The target is a DUF1599 domain-containing protein from Aerococcus, possibly a single domain of it. The site is a largely helical surface that combines hydrophobic, polar and charged side chains.

Target sequence: MDRNMQFRSITDEMANLYDRKNSDYGNSFDRSIDQFGLVASAVRLGDKYNRFSQLINANQQVKDESIRDTLIDLANYAVMTILWLDEKGEVVNEESYRL

The binder is an antibody Fv with this starting sequence: VH: QVQLVQSGAEVKKPGSSVKVSCKASGGTFSNRVFSWVRQAPGQGLEWMGWIITVLGYTNYAQKFQGRVIITADESSNTAYMELNSLKSEDTAVYYCAKFVLVLGPGGGLNTLTESTIWGQGTMVTVSS VL: DIVLTQTPLSLPVSLGDQASISCRSSQSLLDSSGIDDLHWYLQKPGQSPKLLIYKVSNRASGVPDRFSGSGSGTDFTLKISRVEAEDLGVYFCSQLGYGLTVTFGAGTKLELK

Backbone model:
């Protein structure tokens, strides 16, 4: 399997996880950004980054599965933020969040 | 039980600065919002700004832009508010208030408003 | 910026009266769970504000059931079924988080006639 197919396989996994969570919880991520702005996304991204950093520093006790799961969640929050930006950027005053 | 303890009352001259501390005891400091609110004698509550401690992200009310600096020190569980270029109109009780952000399933972020607590207030008097 | 408009600003009562205080928001306050993030505080003379009602209608711990909150959309109401002496003070509505801000209403002073 070439590298491009491996990459797409991971993004398919990300999409499946997103679909399950969105089915269970609706658009709570988007509503959080509607309330708090992009800071809500930054809090969730930071949480996953801090978890990743902890797993590296405790590396003798850590399974690769835990690191992988953390990075998948981090990547999905980034994509979900992009989805929010793309949809809201056409409606929101551009000056309100281009700072 | 979690408490917010603020630094003591201060008397300041016009043109000087004040730095009020707000120490959280008995709880965690992460995923918290520390908000600063003041109340001049006989007046309502006036929001000054906040800090989200996990990021160090601050936002200030327009009235205080350029004069207020809000910081946090995770190692001491303490938030700070510094107000510069003091005027007599800055005479007020200064409150810190803390509330918790909850990480929801599906990636949401919400407030746990029932956990909101206030410090005891710090009287700052600005006079010649 | 979100504006919370309280009415009335002064509410003279006799003990035992019913009291009603209005708060109107300039925009929706729905949180990520679909619940309005509108709160009520009571400040008695010389004290810090105390949380009374959170998220429209939930009484904070220790708050008597004579206090009730209601509302939807942008219109919210705090009611006291029978005013007691300890209920006197200034009531504020508040929102948390919208526009990266905290907003307070101007306050309603509940006082004896």
């Amino acid at each position: 399997m070439d590298r491009n197919m491996q990459f797409r396989s991971i993004t398919d996994e990300m999409a499946n996880l997103y679909d399950r969570k969105n089915s269970d919880y609706g658009n709570s991520f988007d509503r959080s950004i509607d309330q708090f702005g992009l800071v809500a996304s930054a809090v969730r991204l930071g949480d996953k980054y801090n978890r990743f950093s902890q797993l590296i520093n405790a590396n003798q006790q850590v399974k690769d599965e835990s690191i992988r799961d953390t990075l998948i969640d981090l990547a999905n929050y980034a994509v979900m933020t992009i989805l929010w930006l793309d949809e809201k950027g056409e409606v929101v005053n551009e000056e309100s969040y281009r700072l | 039980q979690v408490q917010l303890v603020q630094s003591g009352a201060e008397v300041k001259k016009p043109g000087s600065s004040v730095k009020v501390s707000c120490k959280a005891s008995g709880g965690t400091f992460s995923n918290r919002v520390f908000s600063w609110v003041r109340q001049a004698p006989g007046q309502g509550l006036e929001w000054m700004g906040w800090i989200i401690t996990v990021l160090g992200y601050t936002n200030y009310a327009q009235k205080f832009q350029g004069r207020v600096i809000i910081t946090a020190d995770e190692s001491s569980n303490t938030a700070y508010m510094e107000l510069n270029s003091l005027k007599s109109e800055d005479t007020a009780v200064y409150y810190c208030a803390k509330f918790v952000l909850v990480l929801g399933p599906g990636g949401g972020l919400n407030t746990l408003t029932e956990s909101t607590i206030w410090g005891q207030g710090t009287m700052v008097t600005v006079s010649s | 910026d979100i504006v919370l408009t309280q009415t009335p600003l002064s509410l003279p009562v006799s003990l035992g009266d019913q009291a009603s205080i209005s708060c109107r928001s300039s925009q929706s306050l729905l949180d990520s769970s679909g619940i309005d993030d509108l709160h009520w505080y009571l400040q008695k003379p010389g004290q810090s504000p105390k949380l009374l009602i959170y998220k429209v209608s939930n009484r904070a711990s220790g708050v008597p059931d004579r206090f009730s909150g209601s509302g939807s959309g942008t219109d919210f109401t705090l009611k006291i079924s029978r005013v007691e002496a300890e209920d006197l003070g200034v009531y504020f509505c508040s929102q948390l988080g919208y526009g990266l801000t905290v907003t307070f209403g101007a306050g309603t002073k509940l006082e004896l006639k």

All structures and binding effects are computed rather than measured, and may be mistaken. Numbering is sequential within each chain. Binder residues are marked heavy or light, and unmarked residues belong to the target. Each step modifies the template, the best design up to that point.

Initially, the backbones of heavy Gly104, Gly107 and Gly108 in CDR-H3 hydrogen-bond to Arg44, while heavy Leu109 rests against Phe36, Ala40 and Val43. CDR-H2 covers Val39, Ala42 and Val43, and the light chain reaches from Ser28 to Val39.

The first step, heavy G107W with light S32Y/Y98N, is predicted to be deleterious. In the template, heavy Gly107 bonds to Arg44, light Ser32 lies against Ser28, Arg31 and Ser32, and light Tyr98 meets Gln35. The variant cannot be placed reliably. Aromatic rings may crowd the two small positions, but the individual effects are unresolved.

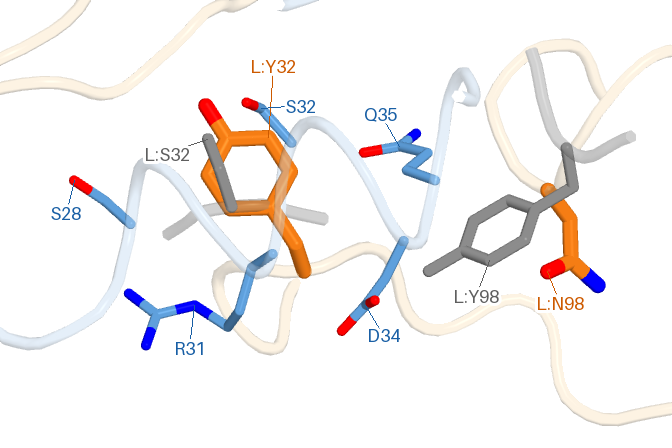
Light S32Y/Y98N near Ser28, Arg31 and Gln35, with old side chains gray, new ones orange and target residues blue. In every panel, a dashed line is a polar contact in that particular model; a bond that most other predictions lack is treated as absent in the text.

Heavy G108R with light S32N ranks lower. Both original residues make backbone hydrogen bonds, to Arg44 and Arg31 respectively, and no dependable pose emerges after their replacement. A large cation beside Arg44 could cause both crowding and repulsion, although the asparagine may also contribute.

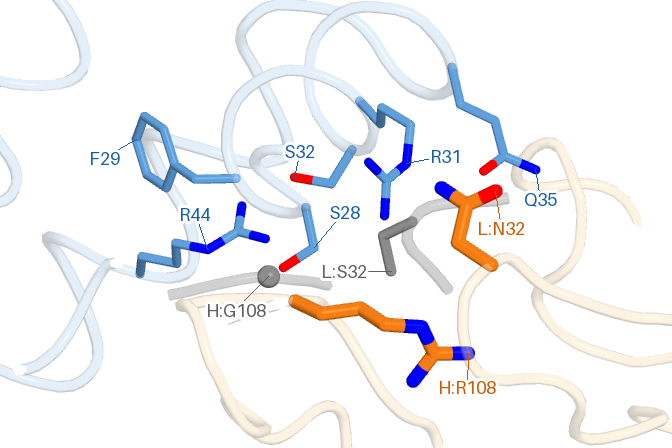
Heavy G108R and light S32N with Ser28, Arg31 and Arg44.

Heavy L55F/G106W is predicted to be neutral. Heavy Phe55 keeps the leucine's contacts with Ala42 and Val43 and adds Val39. Where heavy Gly106 only grazes the target, tryptophan reaches a broad surface including Leu17, Lys21, Tyr25 and Met80. Heavy Leu103 loses Asp47, however, and heavy Leu109 loses Phe36, which may offset the new packing. The starting design remains the template.

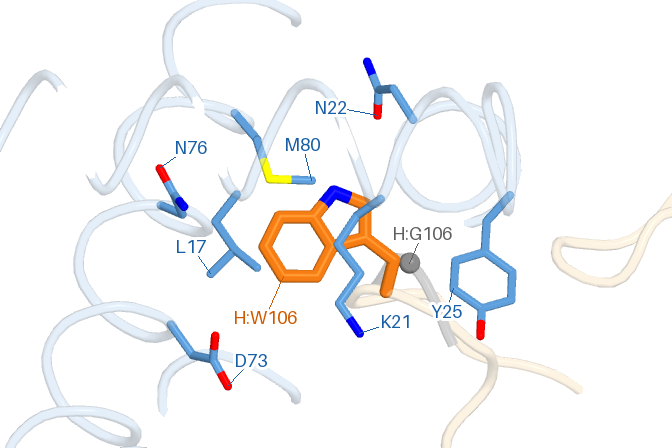
Heavy G106W with Leu17, Lys21, Tyr25 and Met80.

With heavy G104L, predicted affinity rises sharply. This CDR-H3 position keeps its backbone bond to Arg44, and the leucine side chain gains no steady contact. Elsewhere, heavy Gly108 adds a backbone bond to Ser28, light Asp31 meets Gln35, light Tyr98 shifts from Gln35 to Phe36, and heavy Leu109 leaves Phe36. Leucine allows fewer backbone conformations than glycine, so it may steady a favorable loop shape. This variant becomes the template.

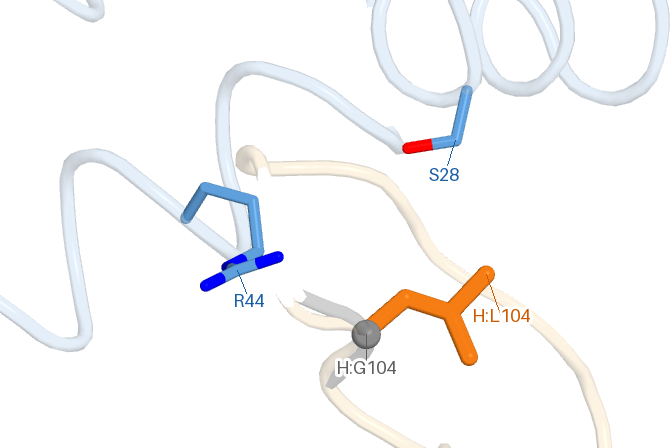
Heavy G104L with Ser28 and Arg44.

Heavy G107A underperforms severely in silico. The glycine's backbone bonds to Arg44, whereas the alanine variant has no credible docked arrangement. Since only a methyl group is added, the position probably has very little room or needs backbone angles that favor glycine.

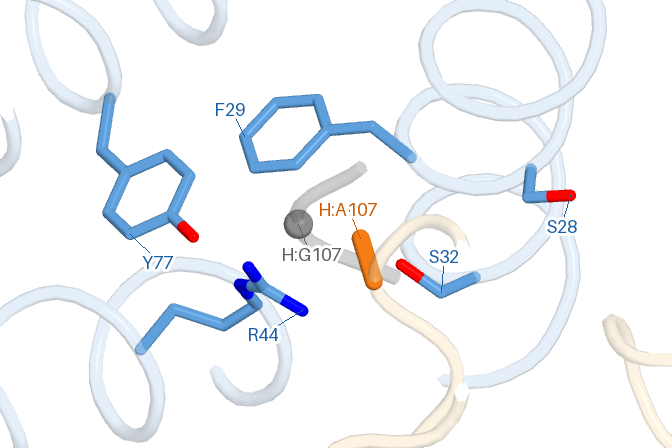
Heavy G107A with Phe29, Ser32, Arg44 and Tyr77.

Heavy L55I leaves predicted affinity essentially unchanged. In the current template this CDR-H2 leucine touches Val43 and Gly46, while isoleucine touches Ala42 and Val43. The isomers appear to offer comparable hydrophobic packing, and leucine is retained.

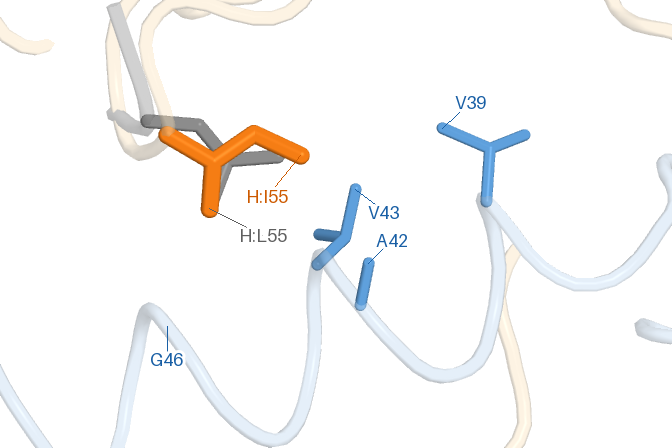
Heavy L55I with Ala42, Val43 and Gly46.

The next step, heavy R32Q/I52L/T111V, outperforms the template in silico. Heavy Ile52 only brushes Val39 and Val43, but leucine settles against Ala42 and Val43. Heavy Val111 keeps the threonine's contact with Phe36, replacing a hydroxyl with a methyl suited to the aromatic ring. Heavy position 32 has no persistent contact in either form, yet its CDR-H1 neighbors engage: heavy Ser30 bonds to Asn50, and heavy Asn31 bonds to the Val43 backbone and touches Gly46. Better nonpolar packing is a plausible cause, though no substitution is isolated. All three are carried forward.

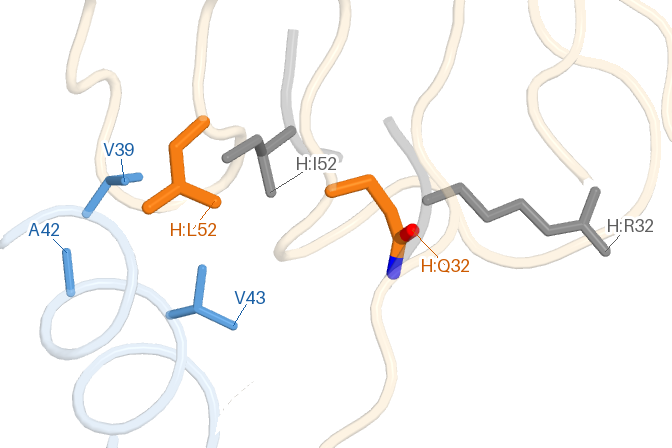
Heavy R32Q/I52L with Val39, Ala42 and Val43.

Light Y98H ranks level with the template and is not adopted. The CDR-L3 tyrosine lies across Asp34, Phe36 and Gly37, a region the smaller histidine merely skims. The new CDR-H1 contacts also disappear, suggesting that neither set is essential.

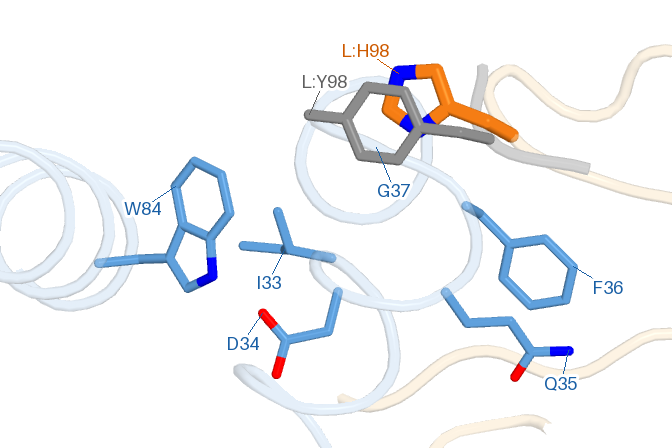
Light Y98H with Asp34, Phe36 and Gly37.

Predicted affinity falls with heavy L104R and light Y98F. Heavy Arg104 preserves the backbone bond to Arg44 but brings another positive charge into its vicinity. Light Phe98, lacking the hydroxyl, keeps Phe36 and Gly37 and loses Asp34. The tolerance of histidine at that position casts suspicion on the arginine without establishing it as the cause.

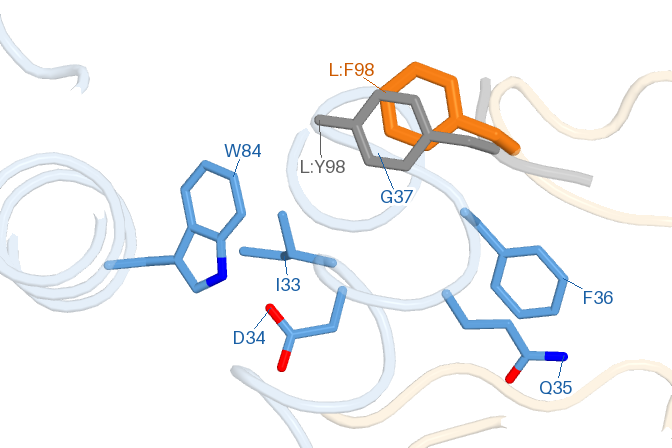
Light Y98F with Asp34, Phe36 and Gly37.

Heavy S30G/L52N/L55K is predicted to be strongly deleterious. It removes the hydroxyl group of the serine bonded to Asn50, along with both leucines covering the Ala42 and Val43 patch, and the complex can no longer be modelled with confidence. Burying an amide and a charge against this nonpolar surface is a likely penalty.

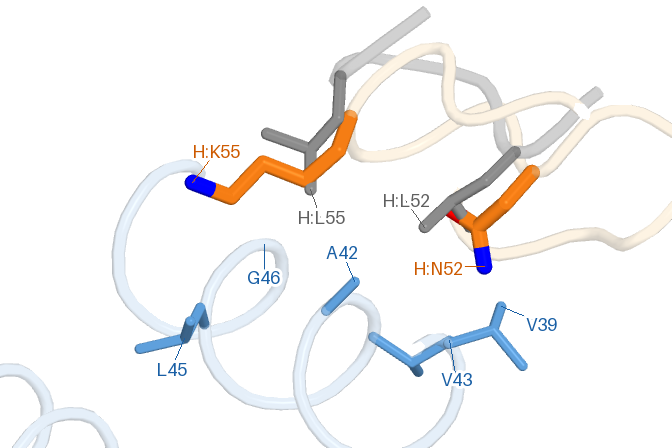
Heavy L52N/L55K overlaid on the template's pose, with Ala42, Val43 and Gly46.

Heavy L103Q/L109I performs about as well as the template in silico. Heavy Gln103 maintains the leucine's packing against Arg44 and Asp47 and adds a hydrogen bond to Asp47. Heavy Ile109 touches Phe36 and Arg44 as well as Ala40 and Val43, but lacks the backbone bond to Ser32. Gains and losses may cancel, and neither substitution is kept.

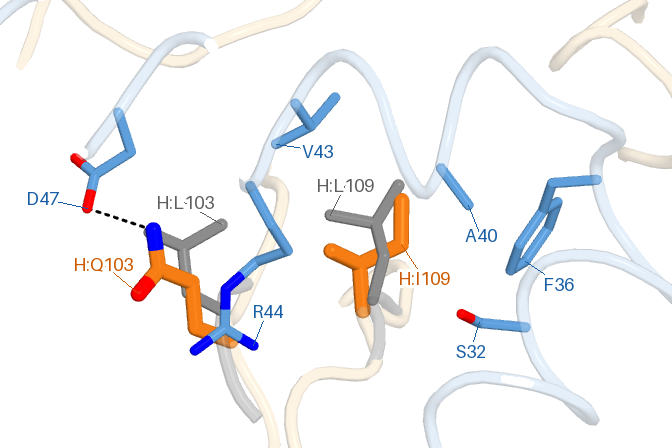
Heavy L103Q/L109I with Ala40, Val43, Arg44 and Asp47.

Heavy N31Q with light G34Q/Y98L ranks lower. The longer heavy Gln31 loses the Val43 backbone bond and the Gly46 contact, and light Leu98 retains only Phe36 among the tyrosine's partners. Light Gln34, unlike the glycine, bonds to the Asp34 backbone and touches Gln35, which apparently does not compensate.

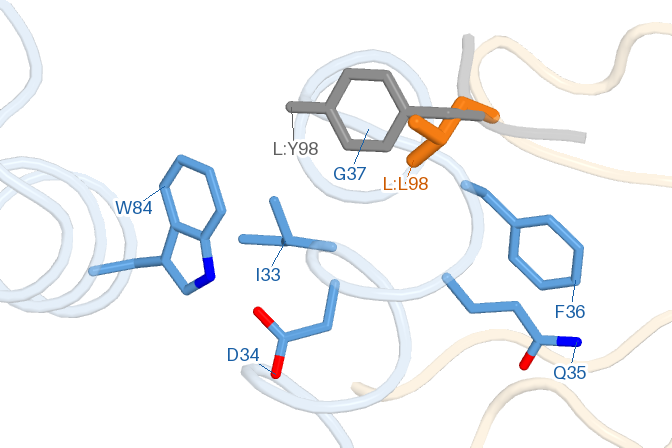
Light Y98L with Asp34, Phe36 and Gly37.

Heavy S30N is predicted to be neutral, and serine stays. The asparagine loses the bond to Asn50, and heavy Asn31 also releases Val43 and Gly46. These CDR-H1 interactions seem to contribute little, perhaps because water satisfies the polar groups equally well.

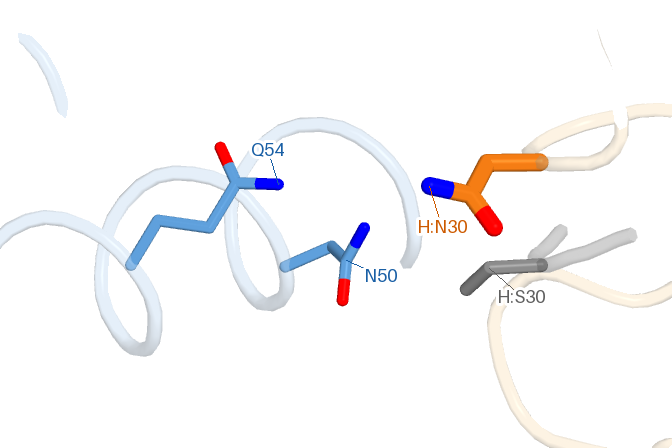
Heavy S30N with Asn50 and Gln54.

With heavy G108S, predicted affinity falls. The glycine's backbone bonds to Ser28 and Arg44 give way to simple packing against Ser28. Heavy Gly107 also loses its bond to Arg44, and a backbone bond to Ser28 passes from heavy Pro105 to heavy Gly106. Even a small side chain here appears to rearrange the loop.

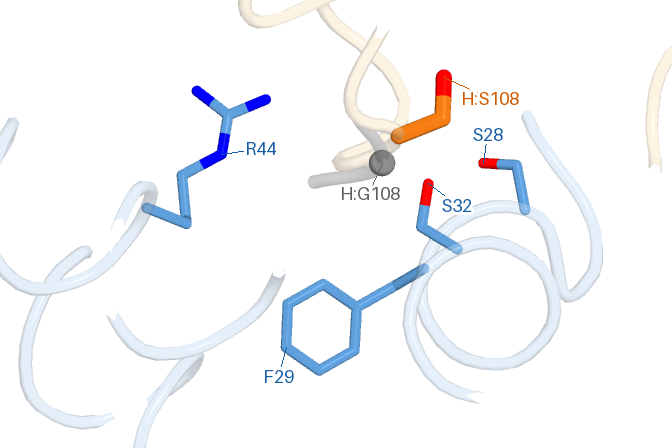
Heavy G108S with Ser28, Ser32 and Arg44.

Heavy L101K with light D37Y ranks far lower. In the template, heavy Leu101 rests on Val43, and light Asp37 makes only glancing contact with Gln35 and Phe36. The variant yields no trustworthy pose. A buried lysine charge, an oversized tyrosine or both could be responsible.

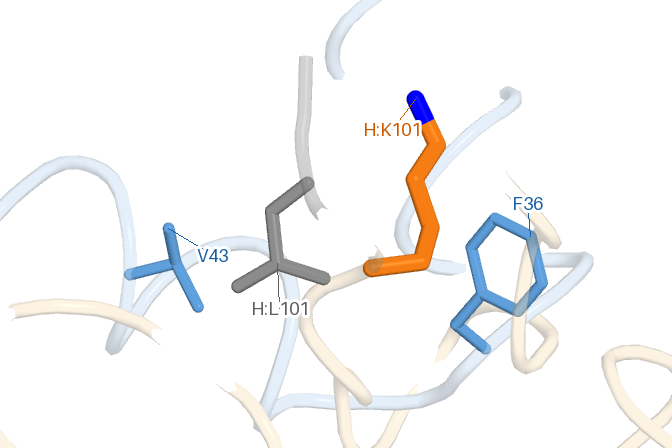
Heavy L101K overlaid on the template's pose, with Phe36 and Val43.

Heavy Y57L/L109V is predicted to be beneficial. Heavy Tyr57 has no stable contact in this template, and leucine there just reaches Val39. Heavy Val109 preserves the backbone bond to Ser32 and the packing on Ala40 and Val43, and adds Arg44. Heavy Val54 gains Gly46 as heavy Ser30 and Asn31 disengage. The compact valine may fit more snugly, but its effect cannot be separated from the CDR-H2 change. Both substitutions enter the template.

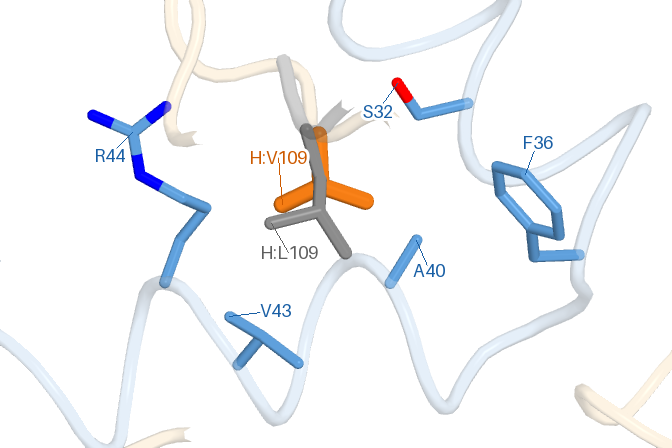
Heavy L109V with Ser32, Ala40, Val43 and Arg44.

Heavy V109Q underperforms by a wide margin in silico. Valine sits against Ala40, Val43 and Arg44, whereas the glutamine variant has no well-defined binding mode. A longer, polar side chain probably cannot satisfy its amide in this mostly nonpolar space.

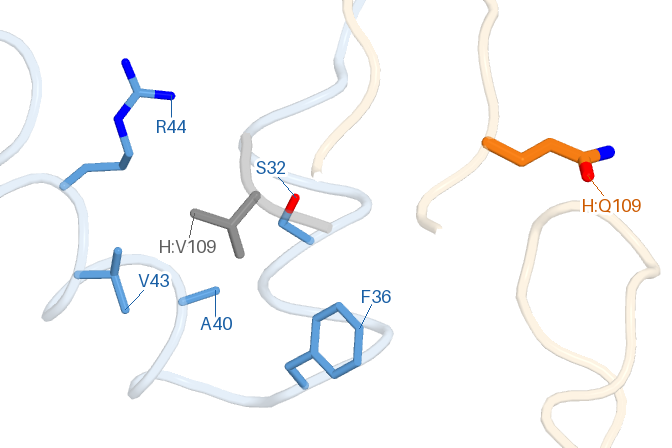
Heavy V109Q overlaid on the template's pose, with Ala40, Val43 and Arg44.

The best design overall carries heavy R32Q/I52L/Y57L/G104L/L109V/T111V and an unchanged light chain. It ranks far higher than the start, and its interface is predicted with moderate confidence.

Final sequence: VH: QVQLVQSGAEVKKPGSSVKVSCKASGGTFSNQVFSWVRQAPGQGLEWMGWILTVLGLTNYAQKFQGRVIITADESSNTAYMELNSLKSEDTAVYYCAKFVLVLLPGGGVNVLTESTIWGQGTMVTVSS VL: DIVLTQTPLSLPVSLGDQASISCRSSQSLLDSSGIDDLHWYLQKPGQSPKLLIYKVSNRASGVPDRFSGSGSGTDFTLKISRVEAEDLGVYFCSQLGYGLTVTFGAGTKLELK

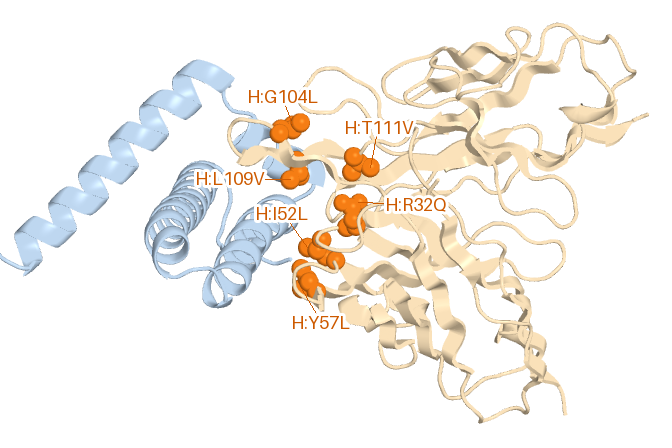
The final complex, with the target pale blue, the binder pale orange and side chains that differ from the start as orange spheres.

The predictions favor a CDR-H3 that presents its backbone to Arg44, Ser28 and Ser32, with glycine at heavy 107 and 108 and leucine at heavy 104, the only substitution beneficial in isolation. They also favor nonpolar cover for the surface from Phe36 to Gly46: leucines at heavy 52, 55 and 101, valines at heavy 109 and 111, and light Leu96, Tyr98 and Leu100 around Phe36. Heavy 55 tolerates other hydrophobic residues, and light 98 tolerates histidine.

The models disfavor side chains at heavy 107 or 108 and glutamine at heavy 109. Combined substitutions suggest also avoiding polar or charged residues against Ala42 and Val43, and added positive charge near Arg44. Extra contacts alone are a poor guide, since variants with new peripheral hydrogen bonds or broader packing do not reliably gain predicted affinity.